The site on the bacterial molybdopterin synthase catalytic subunit posed a problem of mixed chemistry. On its helices and neighboring loops, aromatic and aliphatic side chains lay among lysines and small polar residues, so a binder had to cover greasy surface while accommodating charges and hydrogen-bonding groups. The binder here was a nanobody. Every structure and outcome below reflects how a prediction model saw the interface, and none was measured in a lab.

Target sequence: MIKTKIQSEIFNIVDEMKEISGSKANGATVSFIGSVRDLKSENLKTLEIEHFPKMAEKVLNKTAQYAYKNWGLSQCIIIHRYGKLNVNDPIVLIITSSPHRKEAFKANEYIIDFLKTNAPFWKKENTEKRSYWVNQKD

Starting nanobody: QVQLVESGGALVQPGGSLRLSCAASGFTLRHYSVRWYRQAPGKEREWVAGMVVLFDLTSYEDSVKGRFTISRDDARNTVYLQMNSLKPEDTAVYYCNVWTGRDYWGQGTQVTVSS

Predicted complex (target, then binder):
């Protein structure tokens, strides 16, 4: 099962995990959540995320399909947000399931690393003092 | 050492064609995106085209759609920009770029379209 989605709304990890729980083949499930972090010296207020909708959807879907095949996953979920987000808001959810833990972990790490370098999302950081654009970071 | 090297820039007449190359060393392009930018004198650097190499997913700035095409050669670790139906307004230094957690830029290659 492969699910990819780009949305402005917050996702619910519990609901997404319920979609997975019906498989008897899963020996391991790994979840990754990337969230808005505070800038140590600037008191981050909001983060804005922009994207090219058609390209971003294609990249998410092809990345999930590639990881699903390459690591023999039973399930792969990628949900990425856009729009204005507050500190501590989740940005991205990646869930990978497989018969064995090694493949679930490897696929999860590959997906996040691939998206950070290939997915067309941009971040604008708004602080108490200034606003500026940054590339996506860990 | 990571390097990007552009080549293939030349002087051509309007309506002509050129093929630019972006060769990478020190890392494999297959799992990254290659982006082409150009900078005309006195102007800011502008995005022209990009490719998600692994998936052959390409995108183009509106003014070059149908004229420019990105392709790749995995064996040579190289991405190409085929430029057809060149116009004087395509005159610029062309750069390739890869983001790996930091930006890598080539030195650029000059394209001049003039009669």
């Amino acid at each position: 099962m492969i699910k990819t989605k780009i949305q402005s709304e917050i996702f619910n990890i519990v609901d997404e995990m319920k979609e997975i729980s019906g498989s008897k083949a899963n020996g391991a499930t790994v979840s990754f959540i990337g969230s808005v972090r505070d800038l140590k010296s600037e008191n981050l207020k909001t983060l804005e995320i922009e994207h090219f909708p058609k390209m971003a959807e294609k990249v998410l879907n092809k990345t999930a399909q590639y990881a699903y095949k390459n690591w023999g996953l039973s399930q792969c979920i990628i949900i990425h947000r856009y729009g204005k987000l507050n500190v501590n808001d989740p940005i991205v959810l990646i869930i990978t399931s497989s018969p064995h833990r090694k493949e679930a972990f490897k696929a999860n790490e590959y997906i996040i690393d691939f998206l950070k370098t290939n997915a067309p999302f941009w971040k604008k950081e708004n602080t108490e003092k200034r606003s500026y654009w940054v590339n996506q970071k860990d | 050492q990571v390097q990007l090297v552009e080549s293939g820039g030349a002087l051509v007449q309007p309506g002509g064609s050129l093929r630019l190359s972006c060769a990478a060393s020190g890392f494999t392009l297959r799992h990254y995106s290659v982006r082409w930018y150009r900078q005309a004198p006195g102007k800011e650097r502008e995005w022209v085209a990009g490719m998600v190499v692994l998936f052959d997913l390409t995108s183009y700035e509106d003014s070059v759609k149908g004229r420019f095409t990105i392709s790749r050669d995995d064996a040579r670790n190289t991405v190409y920009l085929q430029m057809n139906s060149l116009k004087p307004e395509d005159t610029a230094v062309y750069y390739c770029n890869v983001w790996t957690g930091r930006d890598y830029w080539g030195q650029g290659t000059q394209v001049t379209v003039s009669s």

Residues are numbered sequentially along each chain, not by an antibody scheme. Mutations always refer to the binder. Each variant was built on and compared with the template, meaning the best design up to that point.

## Variant 1: F55W and L57W

Two CDR2 residues became tryptophan. F55 had rested against target K62, T63, Y66 and F114, and L57 against target M55, K58, V59 and K62. Carrying F55W and L57W, the predicted complex appeared far less stable than the template. No reliable binding pose emerged. The larger rings may have crowded the target helix, though neither could be blamed individually.

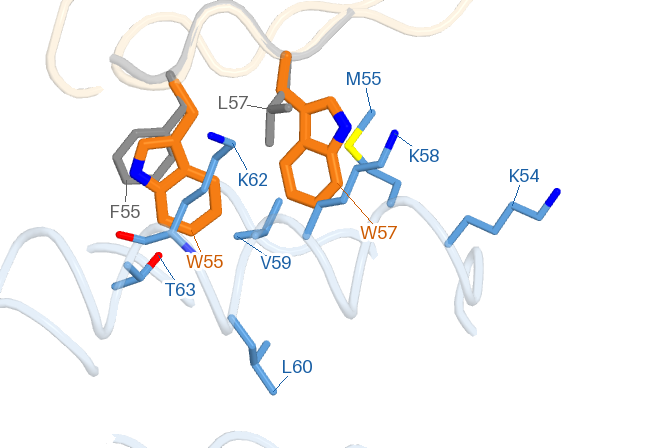
F55W and L57W laid onto the earlier design's pose near target M55, K58, V59, K62 and T63, with old side chains gray, new ones orange and target residues blue. Throughout, dashed lines are the polar contacts of just the one model drawn; the description keeps to bonds found in a majority of the models.

## Variant 2: H31F and F55W

F55W was now paired with H31F in CDR1. H31 had touched and hydrogen-bonded to target Y110, and its backbone had bonded to target N118. With both introduced, predicted affinity fell sharply. The binder again could not be placed with confidence. Phenylalanine cannot make histidine's side-chain hydrogen bond, but the tryptophan was an equally plausible cause.

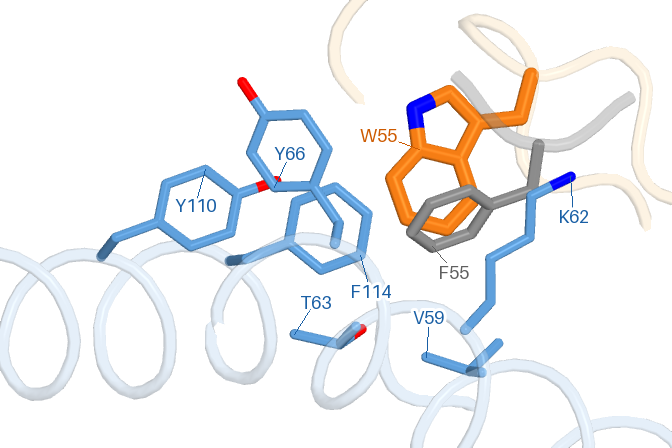
F55W with target K62, T63, Y66, Y110 and F114.

## Variant 3: L57E

L57E put an acid in place of the leucine lying across target M55, K58, V59 and K62. The prediction was that recognition of the target would deteriorate. E57 touched both lysines and formed a salt bridge with K62, while binder W99 gained contact with target K137. However, E57 no longer met M55 or V59, and an exposed ion pair probably could not repay that lost hydrophobic contact.

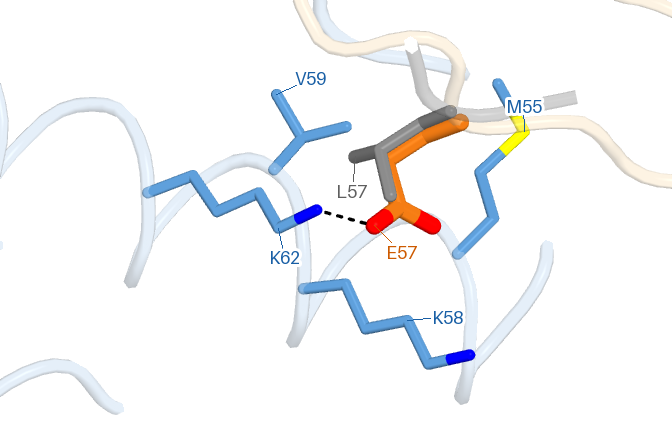
L57E with target M55, K58, V59 and K62.

## Variant 4: L57Y

L57Y placed an aromatic ring over the same methionine, valine and lysines of the target. The substitution greatly reduced predicted affinity and left no dependable pose. Together with L57E, this suggested that the position needed leucine's compact shape as well as its nonpolar character.

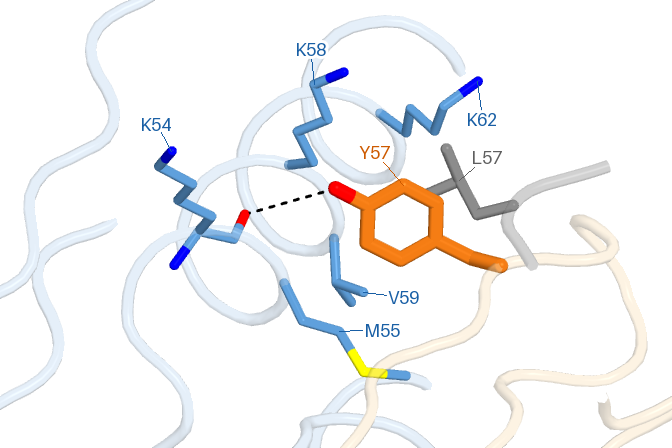
L57Y with target K54, M55, K58, V59 and K62.

## Variant 5: F55M

F55M exchanged the ring lying against target K62, T63, Y66 and F114 for a flexible, still hydrophobic chain. Checked in silico, it looked like a major downgrade. The model settled on no convincing arrangement. Since this mutation came alone, it implied that hydrophobicity was not enough here, perhaps because a flat, rigid ring fitted best beside the target's aromatics.

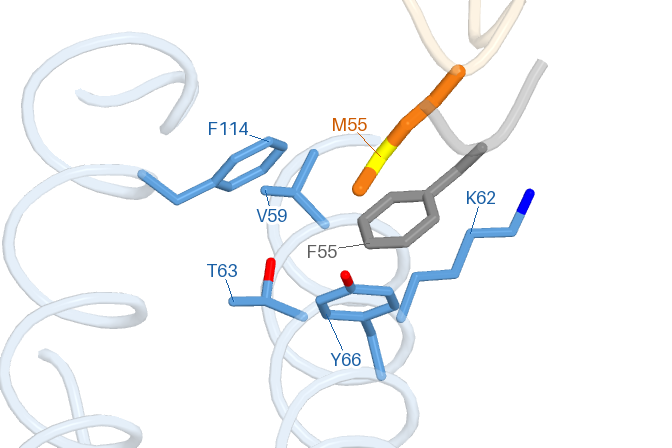
F55M with target V59, K62, T63, Y66 and F114.

## Variant 6: Y32A and L54F

Y32A trimmed a CDR1 ring that had leaned on target T117, and L54F enlarged a CDR2 residue touching target Y66 and F114. Carrying both, the modelled complex appeared less stable than the template.

F54 kept the leucine's partners, but A32 only grazed target T117 and N118, and the pose shifted. Binder W47 reached target F52 and binder S59 reached target M55, while the hydrogen bonds from binder H31 to target Y110 and binder S33 to target N118 disappeared. The weakened CDR1 contacts may have outweighed the gains.

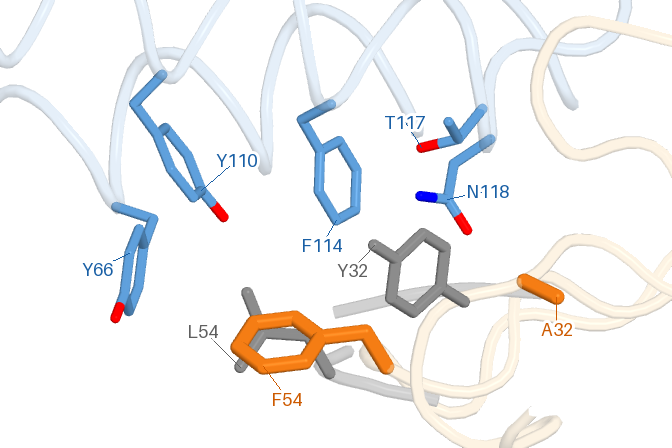
L54F and Y32A with target Y66, Y110, F114, T117 and N118.

## Variant 7: G50Y

G50Y added a large side chain in CDR2, where glycine had made no consistent contact with the target. With G50Y introduced, the predicted affinity of the binder rose. Y50 settled against target M55 and P120 and hydrogen-bonded to the backbone of target N118. Tyrosine seemed to suit this unused space because its ring could cover nonpolar surface while its hydroxyl found a polar partner. This variant became the template.

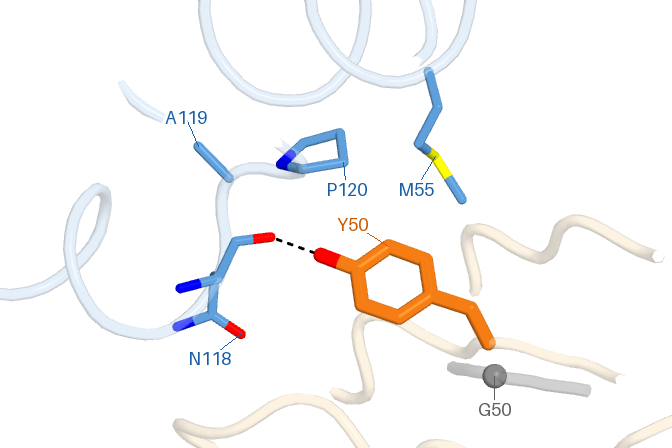
G50Y with target M55, N118, A119 and P120.

## Variant 8: F55Y and D103Y

F55Y added a hydroxyl to the ring contacting target K62, T63, Y66 and F114. D103Y replaced a CDR3 acid that had just brushed target N135. Recognition was predicted to deteriorate severely with these mutations.

Y103 touched target N135, Q136 and D138 and bonded to the N135 backbone. Y55, however, retained only target K62 and F114, and binder L54 also lost target Y66. Disruption of the hydrophobic cluster was the likelier cause, although neither mutation was tested alone.

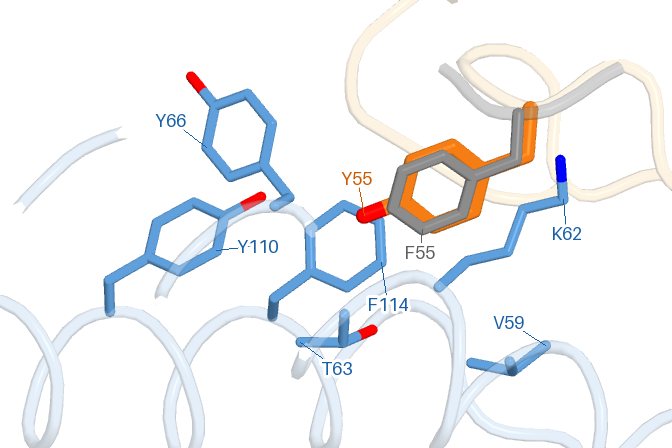
F55Y with target V59, K62, T63, Y66, Y110 and F114.

## Variant 9: H31D and S33A

H31D and S33A both lay in CDR1. In the current template, H31 made only its backbone hydrogen bond to target N118, while S33 bonded to N118 through both backbone and side chain. The double substitution enhanced predicted affinity.

Both backbone bonds survived, and A33 nestled against N118 in place of the serine's polar interaction. The serine hydroxyl thus appeared dispensable, but the contacts did not clearly explain the gain or assign it to either mutation. Both joined Y50 in the template.

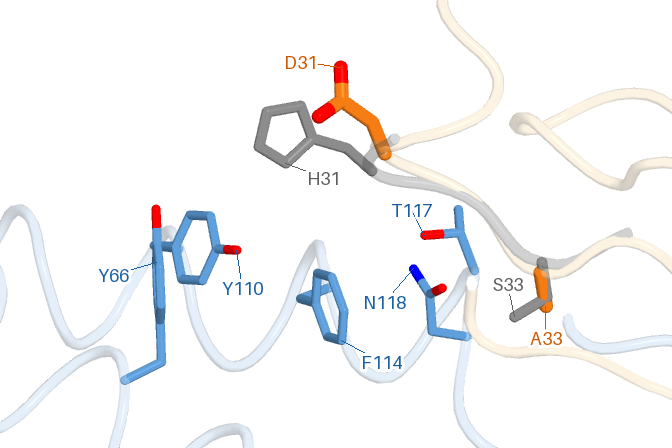
H31D and S33A with target Y66, Y110, F114, T117 and N118.

## Variant 10: Y32N and L54I

Y32N removed the ring resting on target T117, and L54I moved the branch point of the side chain touching target Y66 and F114. Checked computationally, the pair looked like a large downgrade. N32 made only glancing contact with target N118, and I54 kept F114 but lost Y66. Each mutation gave up a contact, so either could have contributed.

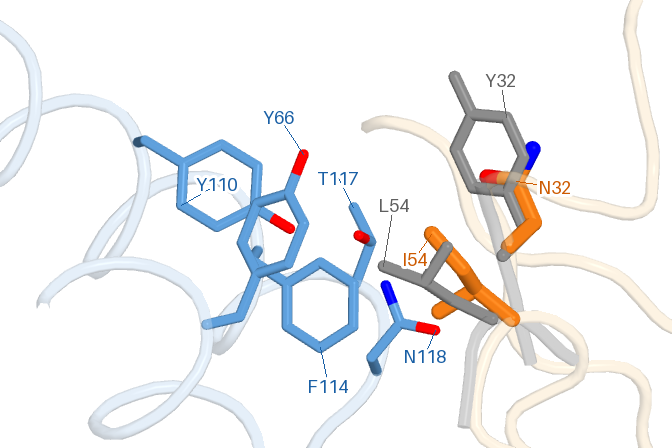
L54I and Y32N with target Y66, Y110, F114, T117 and N118.

## Variant 11: Y50D and F55Y

Y50D replaced the tyrosine that covered target M55 and P120 and bonded to the target N118 backbone. F55Y again altered the ring beside target Y66 and F114. Carrying the two, the computed complex appeared much less stable than the template. No trustworthy pose remained. A short, charged aspartate was probably a poor cover for methionine and proline, and the added hydroxyl may have compounded the problem.

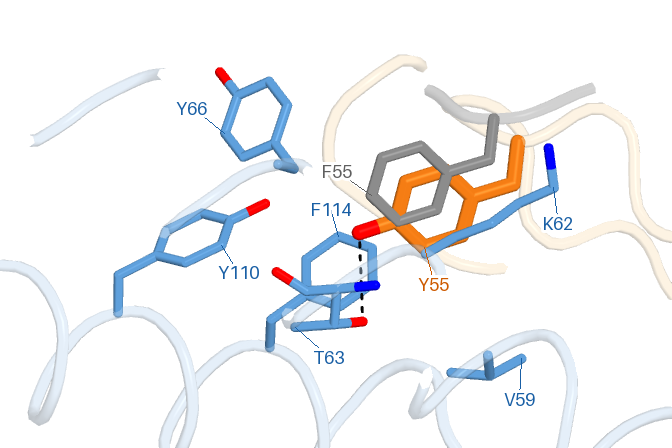
F55Y with target V59, K62, T63, Y66, Y110 and F114.

## Variant 12: V52I and F55Y

V52I lengthened a CDR2 valine touching target M55, F114 and N118, while F55Y changed the ring that shared target F114 with it. With these introduced, predicted affinity fell steeply. The binder's placement was uncertain. Because F55Y had accompanied other large losses, this said little about isoleucine itself.

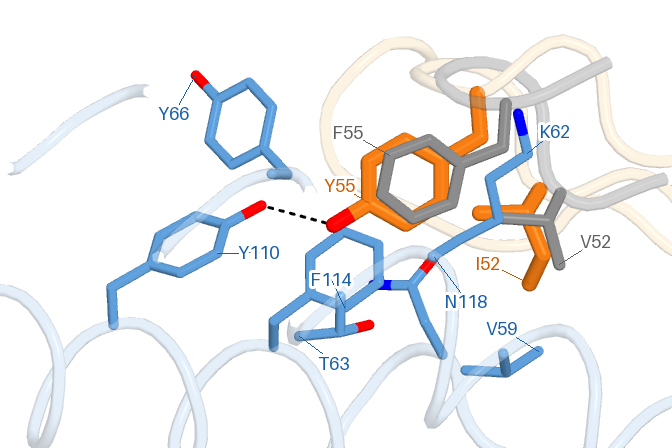
F55Y and V52I with target V59, K62, T63, Y66, F114 and N118.

## Variant 13: L54I and T58R

L54I revisited the leucine against target Y66 and F114, this time with T58R at a CDR2 position that had scarcely reached target M55. The model expected recognition to deteriorate greatly. R58 remained as marginal as the threonine, and I54 once more lost target Y66. That repeated loss suggested that branching close to the backbone cost the side chain necessary reach, though an effect of the arginine could not be excluded.

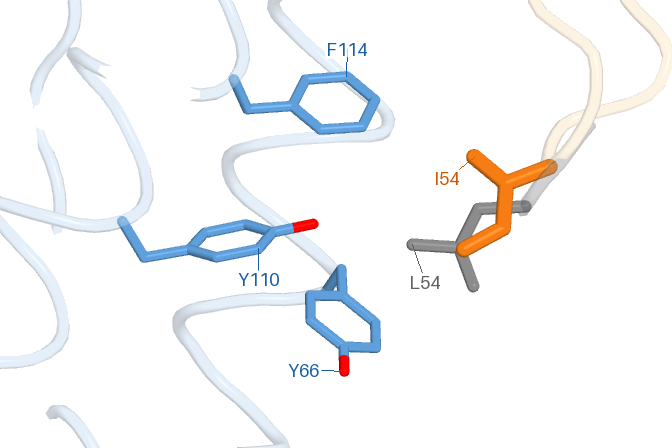
L54I with target Y66, Y110 and F114.

## Variant 14: Y50Q and V52L

Y50Q and V52L changed CDR2 neighbors that both touched target M55 and N118, with Y50 also meeting target P120 and V52 meeting target F114. The substitutions strongly reduced modelled affinity.

Q50 found no lasting partner, and L52 traded target M55 for V59 while keeping F114 and N118. The pose moved, and framework residue W47 lost the contact with target F52 that it had in the template. Losing the tyrosine's contacts was a likely factor, but the longer leucine might also have displaced the loop.

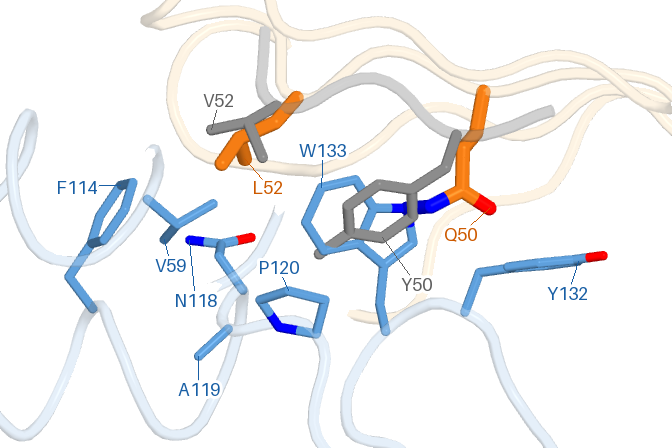
V52L and Y50Q with target V59, F114, N118, A119 and P120.

## Variant 15: D56G

D56G removed a CDR2 side chain that had no regular contact with the target. Checked in silico, it looked like a wash. Glycine made no persistent contact either, consistent with a position that contributed little despite lying between binder F55 and L57. The template kept D56.

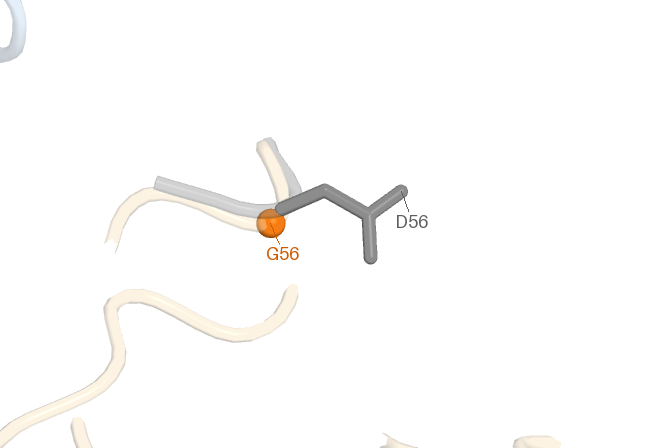
D56G, with no target residue close enough to be drawn.

## Variant 16: V52F and F55D

V52F enlarged the valine against target M55, F114 and N118, and F55D put an acid where the ring had met target K62, T63, Y66 and F114. Carrying both, the predicted complex appeared far less stable than the template. There was no credible pose. Crowding at binder position 52 and charge within the hydrophobic cluster were both possible reasons.

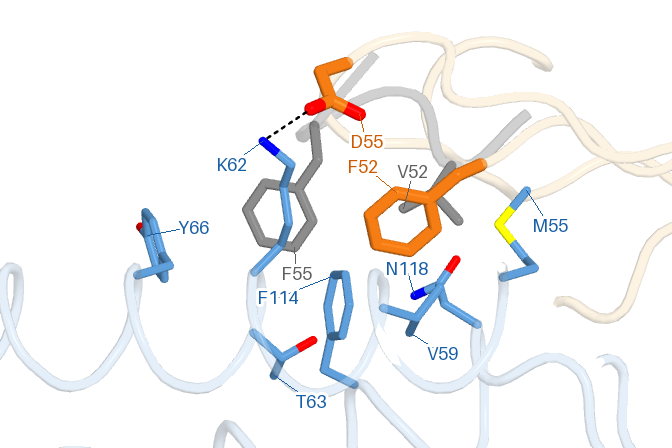
V52F and F55D with target M55, V59, K62, T63, Y66, F114 and N118.

## What the predictions favored

The best design was variant 9, which carried G50Y, H31D and S33A. It was predicted to bind better than the starting nanobody, with moderate confidence in its interface.

Final nanobody: QVQLVESGGALVQPGGSLRLSCAASGFTLRDYAVRWYRQAPGKEREWVAYMVVLFDLTSYEDSVKGRFTISRDDARNTVYLQMNSLKPEDTAVYYCNVWTGRDYWGQGTQVTVSS

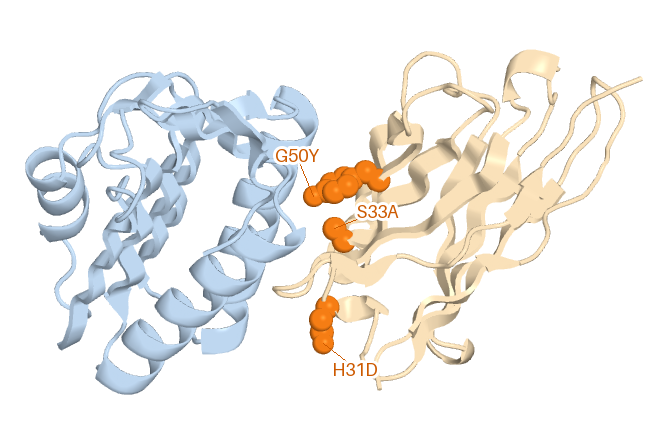
The whole final complex, with the target pale blue, the binder pale orange and side chains differing from the start as orange spheres.

The predictions favored a closely fitted hydrophobic CDR2. Binder F55 and L54 covered target Y66 and F114, V52 lay against target M55, F114 and N118, and L57 spanned target M55, V59 and the adjacent lysines. Tyrosine at binder position 50, the only mutation to help when tested alone, added ring contacts with target M55 and P120 and a hydrogen bond to the target N118 backbone.

Around this core, the favored design held target N118 through the backbones of binder D31 and A33. Aromatic side chains completed the interface, with binder Y32 and W99 on target T117 and binder W47 on target F52. Binder position 56 tolerated losing its side chain.

The predictions argued against methionine at binder position 55, and against an acid or tyrosine at 57, even when the acid formed a salt bridge. Every other replacement of binder F55, and those of Y32, Y50, V52 and L54, also fared worse, though only in paired mutations. Overall, they favored preserving the existing nonpolar fit and filling unused space beside it.